An antibody Fv against a TUDOR domain-containing protein

Let us begin with the surface that the antibody covered: a patch of strands and loops, with acidic side chains set among several arginines. It belonged to the hypervirulence associated protein TUDOR domain-containing protein from Saccharomonospora.

The target sequence: MAEFKKGDRVRWDAGNQSSVGTVERKITSDTEAGGRSVRASEEHPQYLVRSEKSGKTAVHHPDKLHKAD

The starting antibody: VH: EVKLDETGGGLVQPGRPMKLSCVASGFTFSKFTQNWVRQSPEKGLEWVAQIMRKEYLGETYYSDSVKGRFTISRDDSKSSVYLQMNNLRAEDMGIYYCTSFNVYVAYWGQGTLVTVSA VL: DVVMTQTPLSLPVSLGDQASISCRSSQSLEDSYGTNWLHWYLQKPGQSPKLLIYKASNRASGVPDRFSGSGSGTDFTLKISRVEAEDLGVYFCSQVLQVPYTFGGGTKLEIK

The predicted pose of the binder on its target:
Amino acid sequence: MAEFKKGDRVRWDAGNQSSVGTVERKITSDTEAGGRSVRASEEHPQYLVRSEKSGKTAVHHPDKLHKAD
Amino acid sequence: EVKLDETGGGLVQPGRPMKLSCVASGFTFSKFTQNWVRQSPEKGLEWVAQIMRKEYLGETYYSDSVKGRFTISRDDSKSSVYLQMNNLRAEDMGIYYCTSFNVYVAYWGQGTLVTVSA
Amino acid sequence: DVVMTQTPLSLPVSLGDQASISCRSSQSLEDSYGTNWLHWYLQKPGQSPKLLIYKASNRASGVPDRFSGSGSGTDFTLKISRVEAEDLGVYFCSQVLQVPYTFGGGTKLEIK
């Protein structure tokens, strides 16, 4: 299971395009983040990330995130 | 006892500013997402603005109808949330509620009336 | 924006009857983990809304078990198994899947 920390540079895909950004926070309980309701637990965490291009945040499952250089 | 107490409403002329405040008690305010929701006869319940918990960066979101005119802020040390409303319009009239959200609960204040009239 | 449509607008019942209120959304409210981000509120006369049901089917603290929520995706129902006098008011559904949060137009429960 992939694990990330604040400051990691990551990439994720949206259709034919890639987004690149930075991990801001690990989310381990249900909350509002990134403009939406998020279901999360310690066993199934999600990550708050910030896009380099737009500056906006999003929340993604670790399986959608990949390290970027 | 959980309590959310909105203040600052009243009569305001179009184009003028107004600031709403909401003071919370009876729960750990810093663990809650804070929103403003307004209610009018014409449009019913409308979400206005949101500020996240500090743990999740305290980010703010606005409805398109108020974006650029309204600013939400919070002060966890005072268990308070604020709404700065600039350039008020007739369509902004209504009862404004502060709401505090957590995983299992949503608390609403009693509301404060905002009237926009020339 | 996600449009929320409630039916009926008005629901007259006798005490002790079952009541059923429908809420439909223009988009699925189900997230990738199968959670439906729909809440139900009751606004009693002269009061602000209060949470009844969160995440489609979970009763909020202190809510009697005669209230139940069900449904998924775009189609949700609130049921009251035996209507009591204190249940009078306007019921709202709301999606909290994503901003902007949106609300149904309300259903007024009237006791004849």

All structures and outcomes were computed, and none was measured in an experiment. I will mark the antibody's heavy and light chains H: and L:, numbering each sequentially, and leave target residues without a prefix. Each mutant was compared with the best design up to that point, the parent sequence.

Mutant 1. H:Y56R replaced a CDR-H2 tyrosine that lay against R25, I27 and T31. The predicted outcome for engagement of the target was a large loss. The antibody could not be placed reliably, but a positive charge beside R25 was a plausible cause.

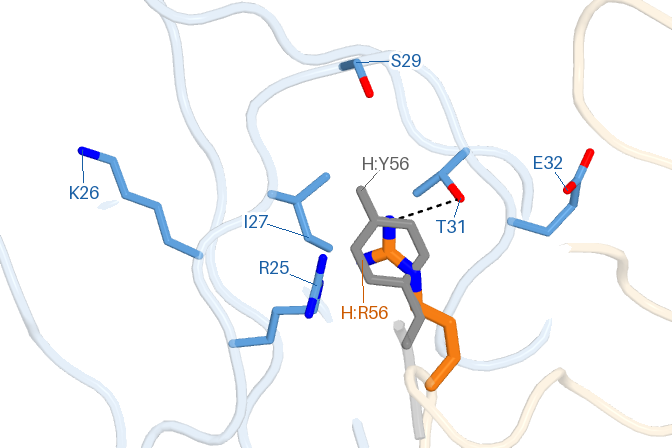
H:Y56R, with the old side chain in gray, the new one in orange, and target residues including R25, I27 and T31 in blue. Throughout, dashed lines are the polar contacts of just the one model drawn; a bond that most other predictions lack is treated as absent in the text.

Mutant 2. Over in CDR-L1, L:Y33E changed a tyrosine that touched R39, Q46 and H61 and hydrogen-bonded to that histidine. On this prediction, the substitution would make binding much weaker. No dependable structure emerged. Perhaps a charge suited to R39 could not make up for the ring's broad contact.

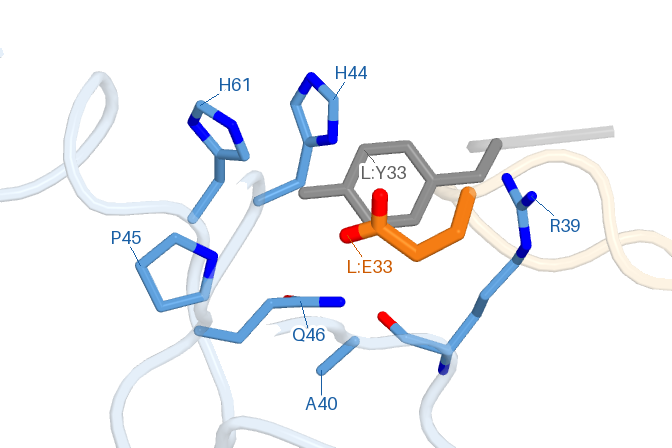
L:Y33E laid onto the parent's pose, with R39, Q46 and H61.

Mutant 3. In the same loop, L:T35W removed a threonine that hydrogen-bonded to R39. The prediction: a worse binder. The complex was uncertain, so I can only suggest that tryptophan was too bulky for this small polar site.

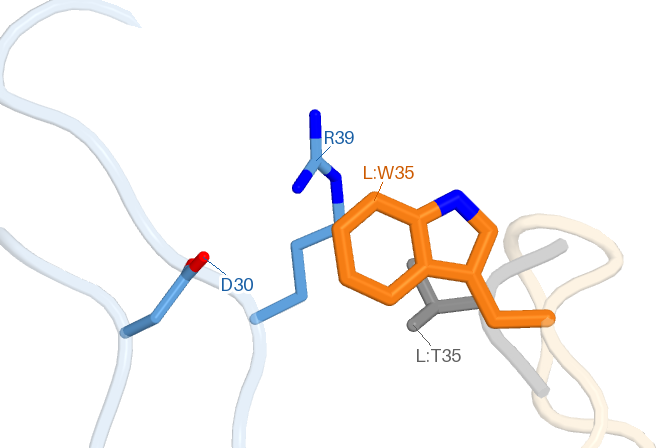
L:T35W, with target residues D30 and R39.

Mutant 4. L:V96N altered a CDR-L3 residue whose backbone hydrogen-bonded to S37. With this substitution, binding was expected to be poorer. The model settled on no reliable arrangement, and since asparagine could offer the same backbone, the old contact did not explain the loss.

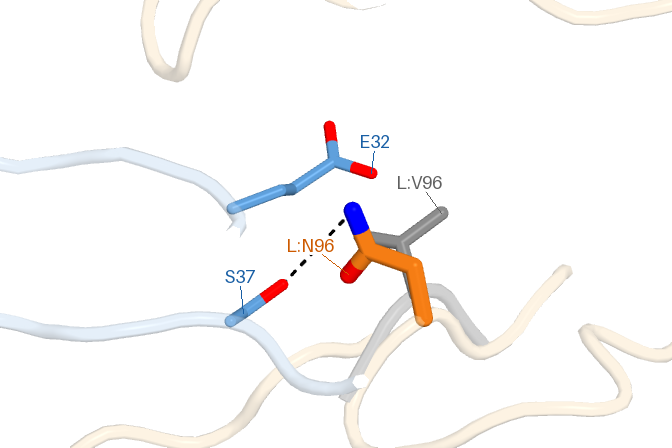
L:V96N, with target residues E32 and S37.

Mutant 5. H:Y56D put an acid in place of the tyrosine lying against R25, I27 and T31. The computed outcome was essentially no change in binding, so the starting design remained the parent sequence. The aspartate formed a salt bridge with R25. Elsewhere, H:Q50 gained a hydrogen bond to E32, and H:R53 gained one to T31 while approaching the like charge of R25. The new polar contacts may have roughly repaid the loss of the ring.

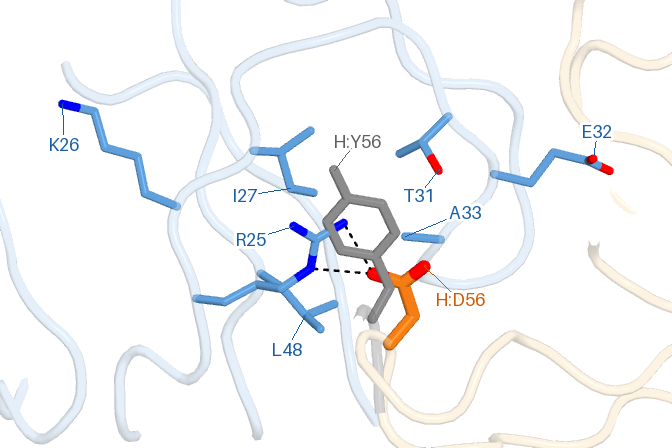
H:Y56D, with R25, I27, T31 and E32.

Mutant 6. H:M52S shortened a CDR-H2 methionine that rested on E32 and A33. On this prediction, binding would be stronger, and the mutant became the parent sequence. The serine made no lasting target contact, so its own interactions did not explain the gain. Removing bulk may have let neighbouring residues settle around E32.

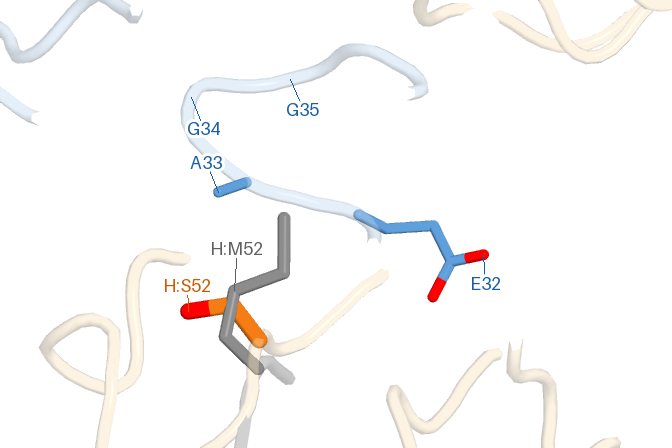
H:M52S, with E32, A33, G34 and G35.

Mutant 7. H:R53S, H:V103I, H:Y104I and L:L97T came together. In the parent sequence, H:R53 grazed T31, and L:L97 paired backbone to backbone with S37. In CDR-H3, H:V103 touched D30 and T31 and bonded through its backbone to E32, while H:Y104 lay against D30 and hydrogen-bonded to it. The modelled result: a far worse binder. The antibody shifted, none of the new heavy-chain residues held a contact, and L:T97 only brushed R36. The bonds from H:T33 to E32 and H:E55 to R25 also went. No single substitution could be blamed.

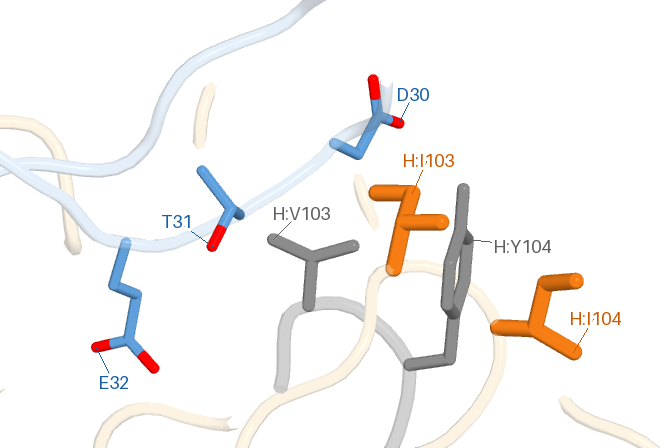
H:V103I and H:Y104I, with D30, T31 and E32.

Mutant 8. H:Q50H changed a CDR-H2 glutamine with no stable target contact. With histidine there, binding was predicted to be poorer. The ring touched E32, and L:Y101 gained a hydrogen bond to that glutamate, but H:T33 lost its own. In these surroundings, that was apparently a poor exchange.

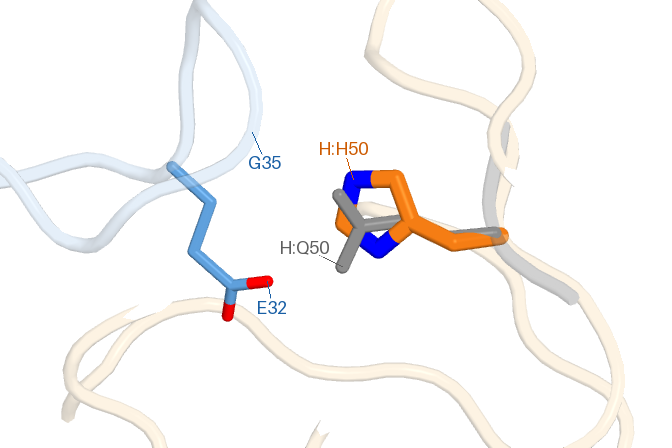
H:Q50H, with target residues E32 and G35.

Mutant 9. H:T33V changed that same CDR-H1 threonine, which both touched and hydrogen-bonded to E32. The predicted outcome for engagement was a large loss. Valine, similar in size but without a hydroxyl, scarcely reached E32. The glutamate had probably lost a polar partner with nothing to replace it.

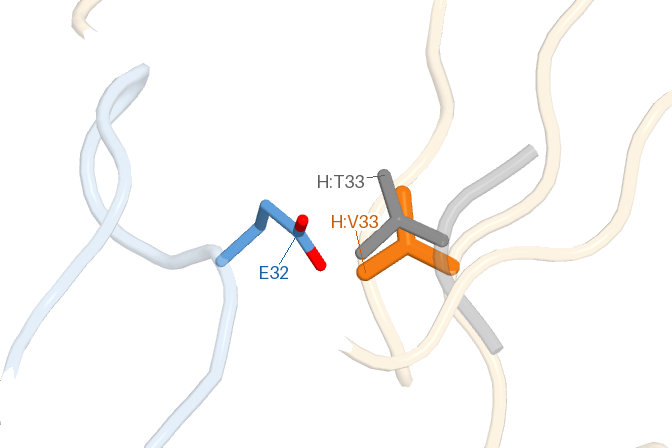
H:T33V, with target residue E32.

Mutant 10. Here H:T33V was joined by H:F101R, H:V103A and L:W37Y. Beforehand, H:T33 bonded to E32, H:F101 in CDR-H3 only grazed it, and H:V103 contacted D30 through E32. The framework residue L:W37 covered S37, V38 and R39. On this prediction, the combination would make binding stronger, and all four substitutions entered the parent sequence.

Look at what then surrounded E32: a salt bridge from H:R101, hydrogen bonds from H:Q50 and L:Y101, and close contact with H:V33. Meanwhile H:A103 touched only D30, L:Y37 touched only S37, and H:Y104 lost its bond to D30. The new partners for E32 plausibly made the threonine dispensable, although no substitution could be credited alone.

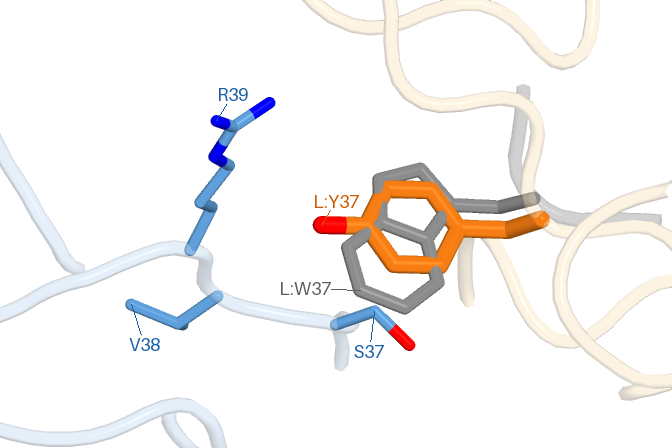
L:W37Y, with S37, V38 and R39.

Mutant 11. L:Y101N replaced the CDR-L3 tyrosine that now leaned on E32 and hydrogen-bonded to it. The prediction: a worse binder. Asparagine kept no target contact, H:Q50 lost its bond to E32, and H:L57 left R25. New contacts from H:R53 to T31 and H:Y56 to A33 did not make up the difference. The position seemed to need tyrosine's reach.

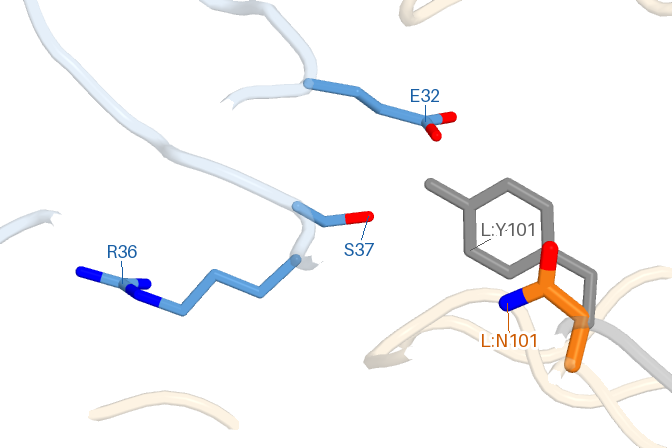
L:Y101N, with E32, R36 and S37.

Mutant 12. H:Q50K exchanged the glutamine that hydrogen-bonded to E32 for lysine. With this substitution, binding was expected to be much poorer. There was no trustworthy structure to inspect. With H:R101 already paired to E32, another long, positive side chain may have been crowded or repelled.

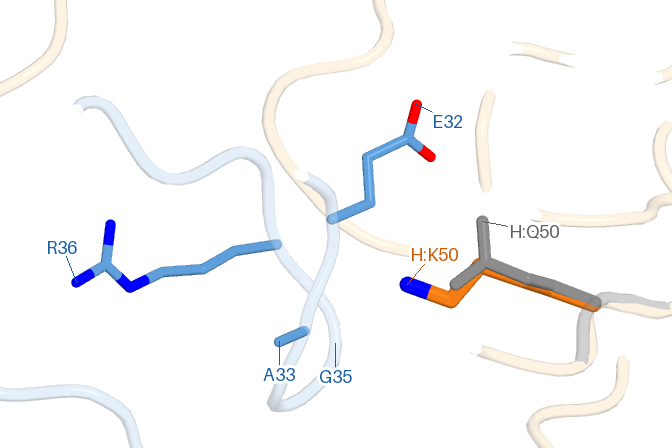
H:Q50K laid onto the parent's pose, with E32, A33, G35 and R36.

Mutant 13. H:Y56K changed the CDR-H2 tyrosine, which at this stage rested on I27 and T31. The computed outcome for engagement was a large loss, and the antibody's placement was uncertain. Recall that arginine had also fared badly here, whereas aspartate had been tolerated. That pattern pointed to repulsion from R25 more than to a strict need for a ring.

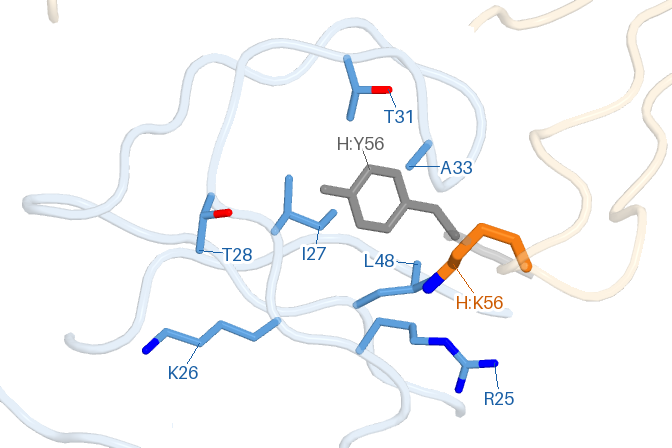
H:Y56K laid onto the parent's pose, with R25, I27 and T31.

Mutant 14. This mutant combined H:V33L, H:L57F, H:R101Q and L:L97Y. H:V33 had touched E32, H:L57 had lain against E24, R25 and L48, H:R101 had formed the salt bridge, and L:L97 had bonded to the S37 backbone. On this prediction, binding would be far weaker. The antibody sat differently: H:L33 still met E32, but H:F57 and H:Q101 held no contact, and L:Y97 engaged R36. Losing the salt bridge probably contributed, though its effect could not be separated from the added bulk elsewhere.

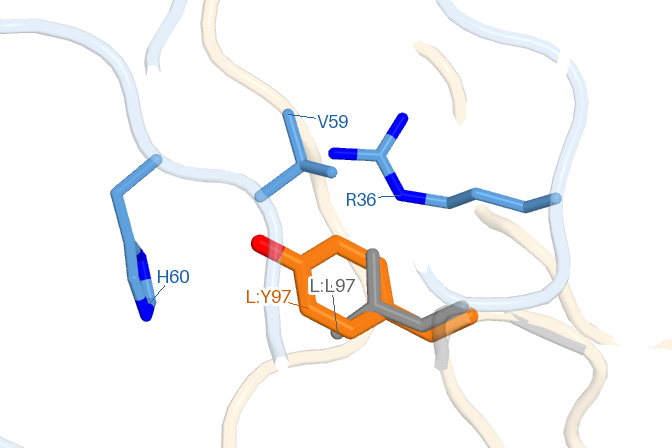
L:L97Y, with the old binder laid onto the new pose and target residues R36, V59 and H60.

Mutant 15. H:Q50H was made in a parent sequence whose glutamine hydrogen-bonded to E32. The prediction: a better binder, and the substitution was kept. Histidine settled against E32, H:E59 gained a hydrogen bond to the G34 backbone, and L:Y101 kept its bond to E32 while no longer packing against it. Why did this differ from mutant 8? There, histidine had cost the H:T33 bond. Here there was no such bond to lose, and H:R101 probably held E32 in place.

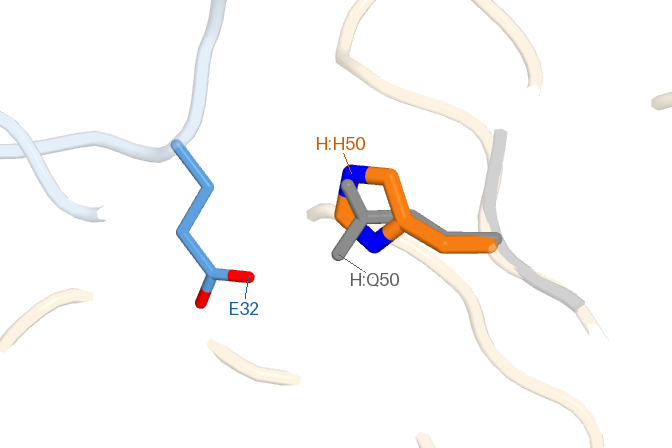
H:Q50H, with target residue E32.

That mutant was the best overall, carrying H:T33V, H:Q50H, H:M52S, H:F101R, H:V103A and L:W37Y. It was predicted to bind far better than the starting design, and its interface was modelled with confidence.

The final sequence: VH: EVKLDETGGGLVQPGRPMKLSCVASGFTFSKFVQNWVRQSPEKGLEWVAHISRKEYLGETYYSDSVKGRFTISRDDSKSSVYLQMNNLRAEDMGIYYCTSRNAYVAYWGQGTLVTVSA VL: DVVMTQTPLSLPVSLGDQASISCRSSQSLEDSYGTNYLHWYLQKPGQSPKLLIYKASNRASGVPDRFSGSGSGTDFTLKISRVEAEDLGVYFCSQVLQVPYTFGGGTKLEIK

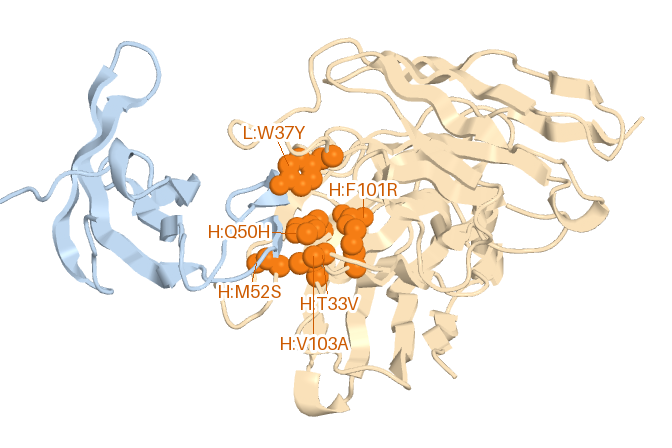
The whole final complex, with the target in pale blue, the binder in pale orange, and side chains that differ from the start as orange spheres.

So what did this target want from a binder? Above all, the predictions favored polar partners for E32. In the best design these were an arginine at H:101 and a tyrosine at L:101, with H:V33 and H:H50 fitted alongside and a small serine at H:52. That valine and histidine were favored only once the surrounding site had been rebuilt.

Further out, the predictions favored keeping an aromatic ring at L:33 and a small polar residue at L:35, both beside R39. The best model also retained the salt bridge from L:K55 to D30, the packing of H:L57 against E24, R25 and L48, and the CDR-L3 backbone bonds to G35 and S37. Near R25, H:56 accepted tyrosine or aspartate.

The predictions argued against a positive charge at H:56, lysine at H:50, tryptophan at L:35 and asparagine at L:96, and against taking a polar partner from E32 without supplying another.